# Tuning a minibinder against bacterial ribonuclease VapC

Target, ribonuclease VapC: MIVIDSSAVVAILEREDDSALYARVIQDADDLTMSAVNAHECAVVLRRRRGPEGERILWLFLTDNGVQILPFDEEQARRASEAFGKYGKGIDAKARLNLADCAAYALAKSLSAPLLFKGDDFIHTDIEVAAR

Starting binder: DERRDRRALFDMFLRLRVRVYADENGLDPDDFSKSEAYAIAKQPSEFFAPYRDVFAEALEEFEREER

A model of the two together, with the target as the first chain:
């Protein structure tokens, strides 16, 4: 089981650096999960970059890969708030997690699952990184 | 390795192109043969146009392996 941050999905769909690596990690994983907050973030990013078609393709992409979108309920909101207090933008100079990053963190911690992401923010937290 | 990563990305986009095609035409994305998937991947697509150069060589390479 892995949790997917928006950064990995956007990297694949926008063919950013390391997109092929993220695709292989997703292909090899037994179970794929994503916070509803991060799914919404992806849809907004693709709509902004590619128009309504980009948003539509984002939802088809998640379905095609069997990504389980999990709710962002009160328990998740409290975990995300705690994460922000530790690693949030304006609180921790290195991690600088934004609202959506904290949602990905909260889900990964609640499932005791590694996180798949692109970039340097999560490496300054205690999150387990998805195997490569 | 690098080739496994390239194959994974290619397979993912091939399935996605088939799913987009199926959605547009009211079809079941699981009803397509590999040959039909490759035929779909060769069609023009505005969304997939940025990937055309990446797919041209990969498509030829991986289709040949399926024969």

All structures here are computed rather than measured, so read every effect on binding as a prediction.

## M12L, F13A, P50R, R67Q

With M12L, F13A, P50R and R67Q, the mutant comes out ahead of the start in the prediction and becomes the baseline. Binder L12 stays against target I12, A23 and F61 but leaves I26, while A13 gives up the ring's contacts with target I12 and L13. Binder R50 gains a salt bridge to target E14, despite lying near target R50, and position 67 remains off the interface. No single change can take the credit.

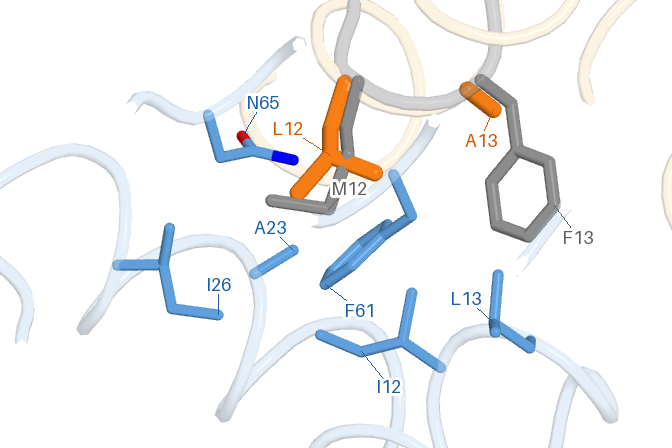
M12L and F13A near target I12, L13 and F61, with old side chains gray, new ones orange and target residues blue. Throughout, dashed lines are the polar contacts of just the one model drawn; a bond that most other predictions lack is treated as absent in the text.

## E24L, R50Q

E24L plus R50Q comes out about level, so the baseline stays. Binder L24 swaps a salt bridge with target R56 for packing, and Q50 swaps the bridge to target E14 for hydrogen bonds with target R50 and the L13 backbone. Both changes also remove like-charge pairings, which may offset the lost bridges.

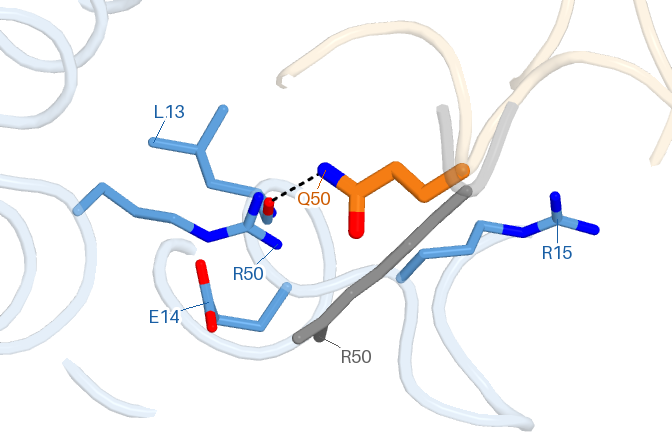
R50Q beside target L13, E14, R15 and R50.

## R4K, R50K

The prediction hardly moves for R4K with R50K, and neither is kept. The lysines still lie against target R24 and R15, respectively, but lose the arginines' salt bridges to target D28 and E14. Those bridges appear dispensable, at least while the positive charges remain.

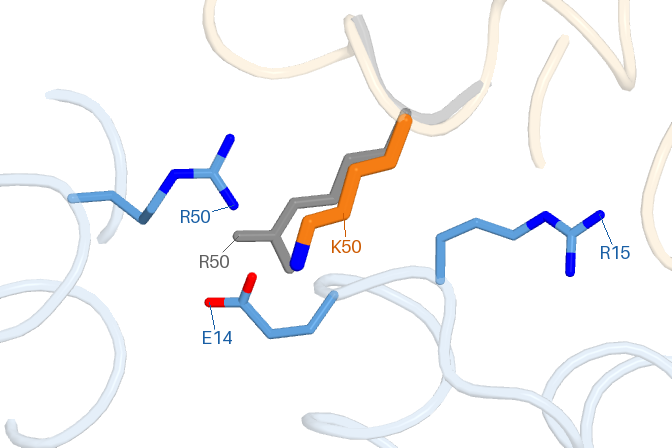
R50K with target E14, R15 and R50.

## E24D, Y51H

E24D and Y51H put the mutant ahead in the prediction, and both carry forward. The shorter binder D24 keeps its bridge to target R56 without sitting close to target E53, plausibly easing repulsion. Binder H51 preserves the tyrosine's hydrogen bond to the target I12 backbone and adds contact with target L13.

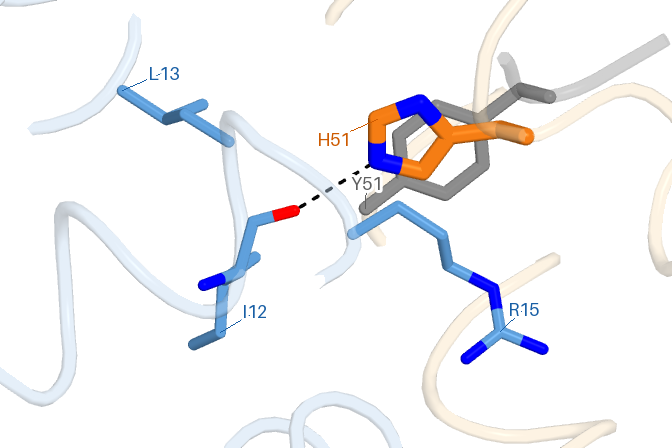
Y51H next to target I12, L13 and R15.

## D11A, K34M

The D11A, K34M mutant falls far behind in the prediction and is dropped. Binder D11 only grazes target Q27, and neither A11 nor either residue at 34 makes lasting contact. Elsewhere, binder V20 loses target I57, and F47 loses target L46 and a hydrogen bond to target R50. The changed residues' own contacts don't explain so large a drop.

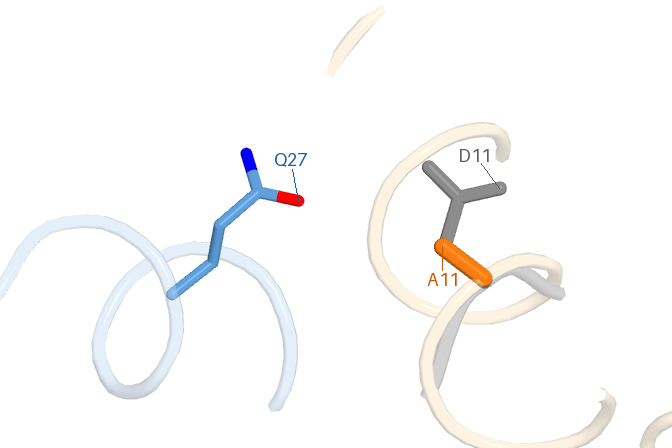
D11A near target Q27.

## D23Q, S45D

Combining D23Q with S45D comes out ahead in the prediction, giving a new baseline. Binder Q23 turns a salt bridge with target R56 into a hydrogen bond, while loop position 45 stays clear of the target. Binder F48 now reaches target I57 as L16 leaves it, so a shift in packing may contribute.

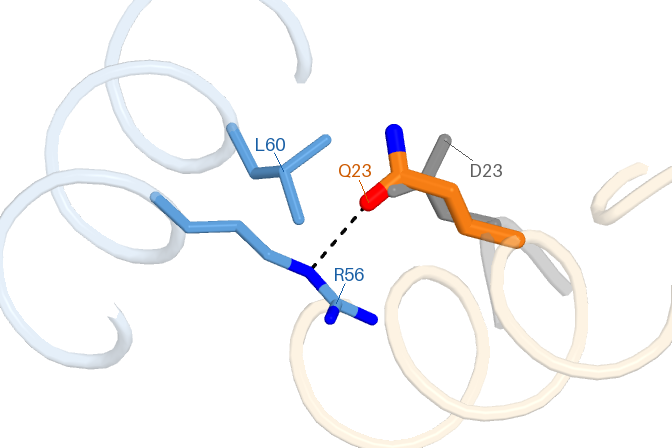
D23Q beside target R56 and L60.

## R4Y, V20D, F47L, D53Q

Together, R4Y, V20D, F47L and D53Q land far behind the baseline, with no reliably predicted binding arrangement. In the baseline, binder V20 and F47 both cover target I57, while R4 and D53 pair with target D28 and R15. Placing a carboxylate by that greasy patch while shrinking F47 is a plausible cause.

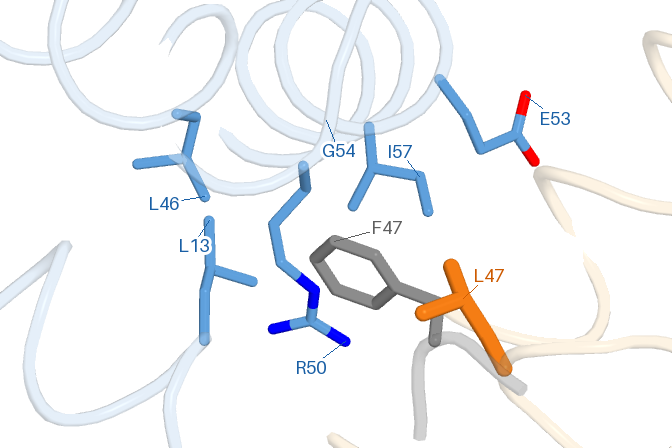
F47L, laid onto the baseline's pose, among target L13, L46, R50 and I57.

## L9W, V20L, Q23W, F48L

The prediction puts L9W, V20L, Q23W and F48L far behind, and the mutant's placement is uncertain. Binder L9 normally fits against the small target residues S19, A20 and A23, where tryptophan may be too bulky. The other changes replace side chains facing target R56 and I57, so the blame can't be assigned.

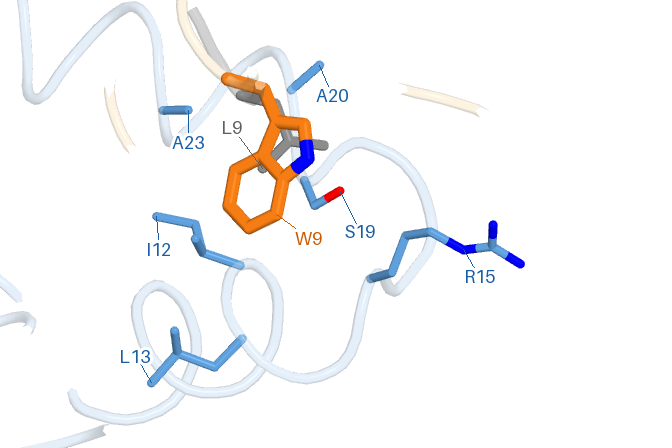
L9W near target R15, S19, A20 and A23.

## D11E, H51F

D11E with H51F comes out behind in the prediction, leaving the baseline in place. Binder E11 gains a hydrogen bond to target Q27. F51 still contacts target L13 and R15, but its ring has no donor for the I12 backbone. That loss, along with binder F47's hydrogen bond to target R50, may outweigh the gain.

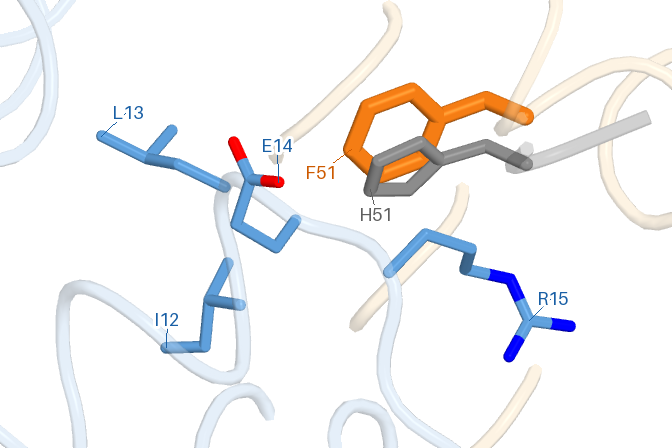
H51F beside target I12, L13 and R15.

## D11S, L12F, R15M, H51D

A mutant carrying D11S, L12F, R15M and H51D trails far behind in the prediction. Binder S11 still only brushes target Q27, and F12 spreads toward target I26 and N65 but leaves I12. Binder M15 loses the salt bridge to target D64 and hydrogen bond to N65, while D51 loses the bond to target I12. Broader packing apparently can't make up for these polar links.

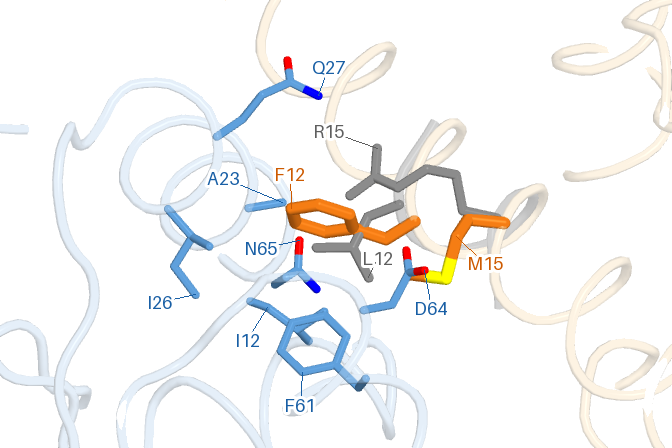
L12F and R15M with target I12, F61, D64 and N65.

## L12M, L16F

L12M paired with L16F also finishes far behind in the prediction. Both touch more of the target: M12 adds target A23 and I26, and F16 adds I57 and D64. Meanwhile binder A8, L9 and R15 lose some packing, hinting that the extra bulk displaces the first helix.

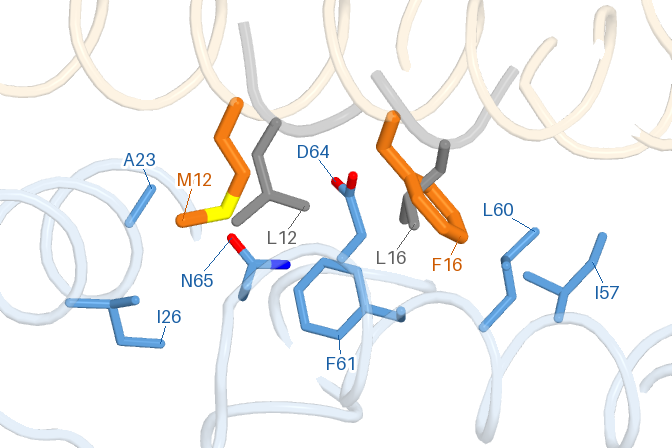
L16F and L12M facing target A23, I26, I57, F61 and D64.

## D5V, R6M, D11N, L16Y

With D5V, R6M, D11N and L16Y, the mutant comes out far behind, and no trustworthy complex is predicted. Binder R6 and D11 are marginal contacts in the baseline. Likelier culprits are V5, which can't form D5's salt bridge with target R24, and Y16, a large ring with a hydroxyl where leucine meets target L60 and F61.

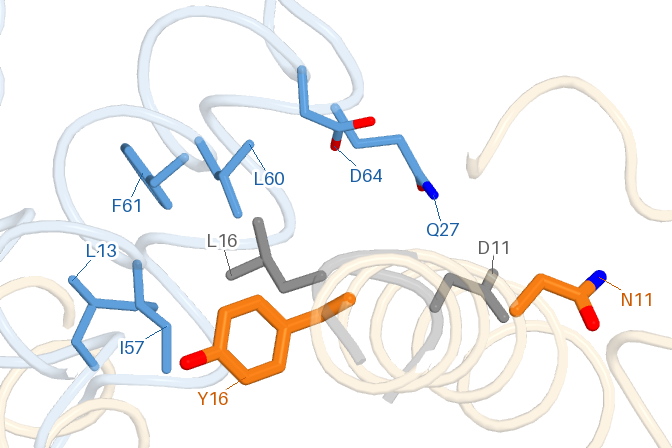
L16Y and D11N, overlaid on the baseline's pose, near target Q27, L60 and F61.

## R4K, R19Y, D24E, H51L

R4K, R19Y, D24E and H51L leave the design far behind in the prediction, without a dependable bound structure. Binder K4 and E24 are each tolerated in earlier designs. Suspicion therefore falls on Y19, which lacks R19's charge for target D64, and L51, whose side chain can't hydrogen-bond to target I12.

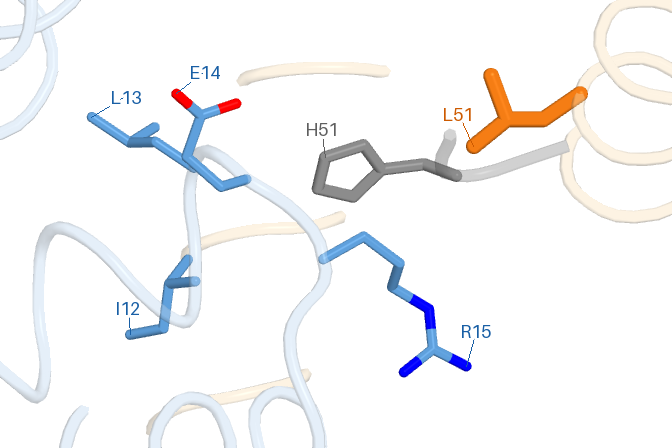
H51L, placed on the baseline's pose, beside target I12, L13 and R15.

## A8D, R15E, Q23R, F48Y

The combination A8D, R15E, Q23R and F48Y comes out far behind, with no clear predicted docking position. Repulsion is a reasonable guess: binder E15 would face target D64, and R23 would face target R56. Binder D8 also puts a charge where alanine nestles against target A23 and R24.

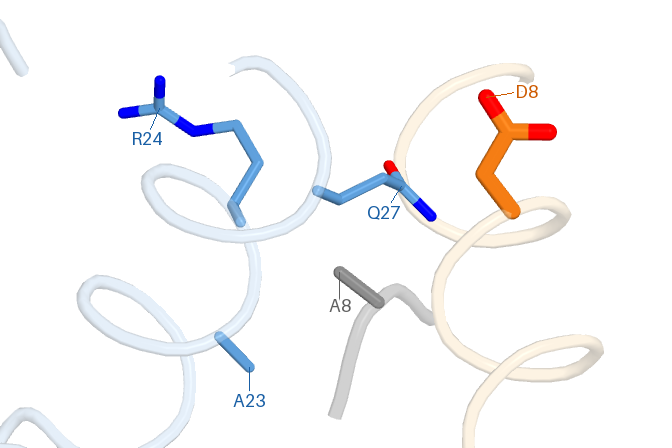
A8D, superimposed on the baseline's pose, near target A23, R24 and Q27.

## R4E, A8V, L12F, L16V

For R4E, A8V, L12F and L16V, the prediction is far behind the baseline. Binder E4 forfeits the bridge to target D28, while V8 keeps alanine's partners. F12 again leaves target I12, and the shorter V16 trades target L60 for I57. Binder D5 and L9 also lose packing, suggesting a less well seated helix.

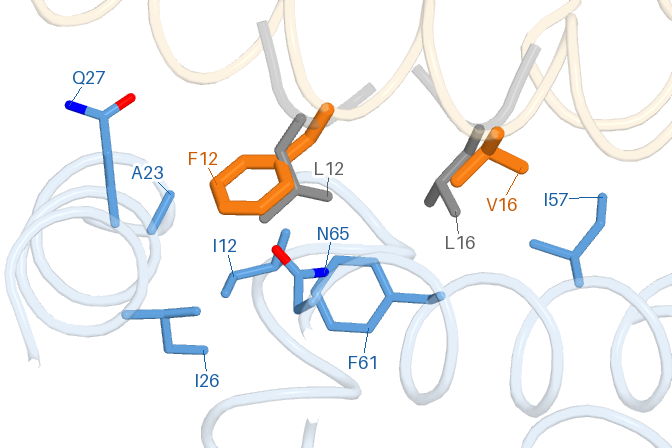
L12F and L16V among target I12, I26, I57 and F61.

## R4I, D5G, A8L, D53V

Making R4I, D5G, A8L and D53V sends the mutant far behind in the prediction. Binder positions 4, 5 and 53 lose their salt bridges to target D28, R24 and R15, respectively. Binder L8 reaches target Q27, but that seems poor compensation, and glycine may also loosen the helix.

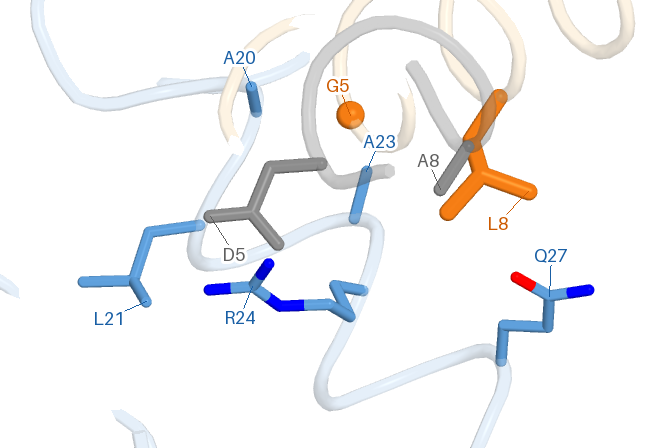
A8L and D5G near target A20, L21, R24 and Q27.

## L12M, F47A

L12M with F47A comes out far behind in the prediction, so the baseline stands. Binder F47 lies against target L13, L46, R50 and I57, whereas alanine merely skims E53 and R56. Binder M12 moves from target I12 and F61 to A23 and I26. Losing the ring is the likelier cause, though L12M is never tested alone.

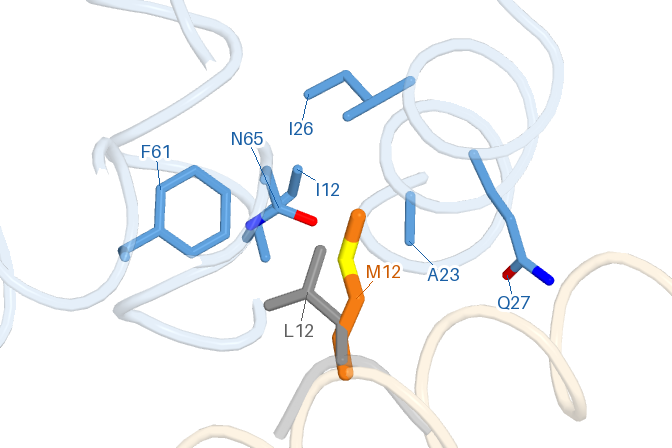
L12M with target I12, A23, I26 and F61.

## What VapC wants from a binder

The best design is the baseline reached with D23Q and S45D, which comes out far ahead of the start in the prediction and has a confidently modeled interface. It carries M12L, F13A, D23Q, E24D, S45D, P50R, Y51H and R67Q.

Final binder: DERRDRRALFDLALRLRVRVYAQDNGLDPDDFSKSEAYAIAKQPDEFFARHRDVFAEALEEFEREEQ

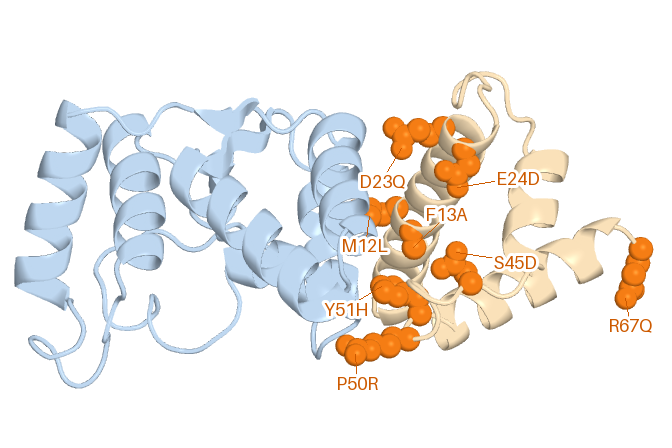
The final complex, with the target pale blue, the binder pale orange and side chains that differ from the start as orange spheres.

The predictions favor a first helix with modestly sized hydrophobic side chains: binder A8 and L9 against target A23, L12 and L16 around target F61, and V20 on target I57. From the loop, they favor aromatic F47 and F48 by that same I57, and a ring at 51 that can hydrogen-bond to the target I12 backbone.

Around this core, the favored pattern is complementary charge: binder D5 with target R24, binder R15 and R19 with target D64, binder D24 with target R56, and binder D53 with target R15. Neutral glutamine serves at binder position 23, and positions 4 and 50 tolerate lysine.

Since the changes come in groups, what to avoid is an inference. The predictions disfavor mutants with aromatics at binder positions 9, 12 or 16, acids at 8 or 20, a smaller residue at 47, or broken polar links at 5, 15, 19, 51 or 53, even when the new side chains touch more of the target.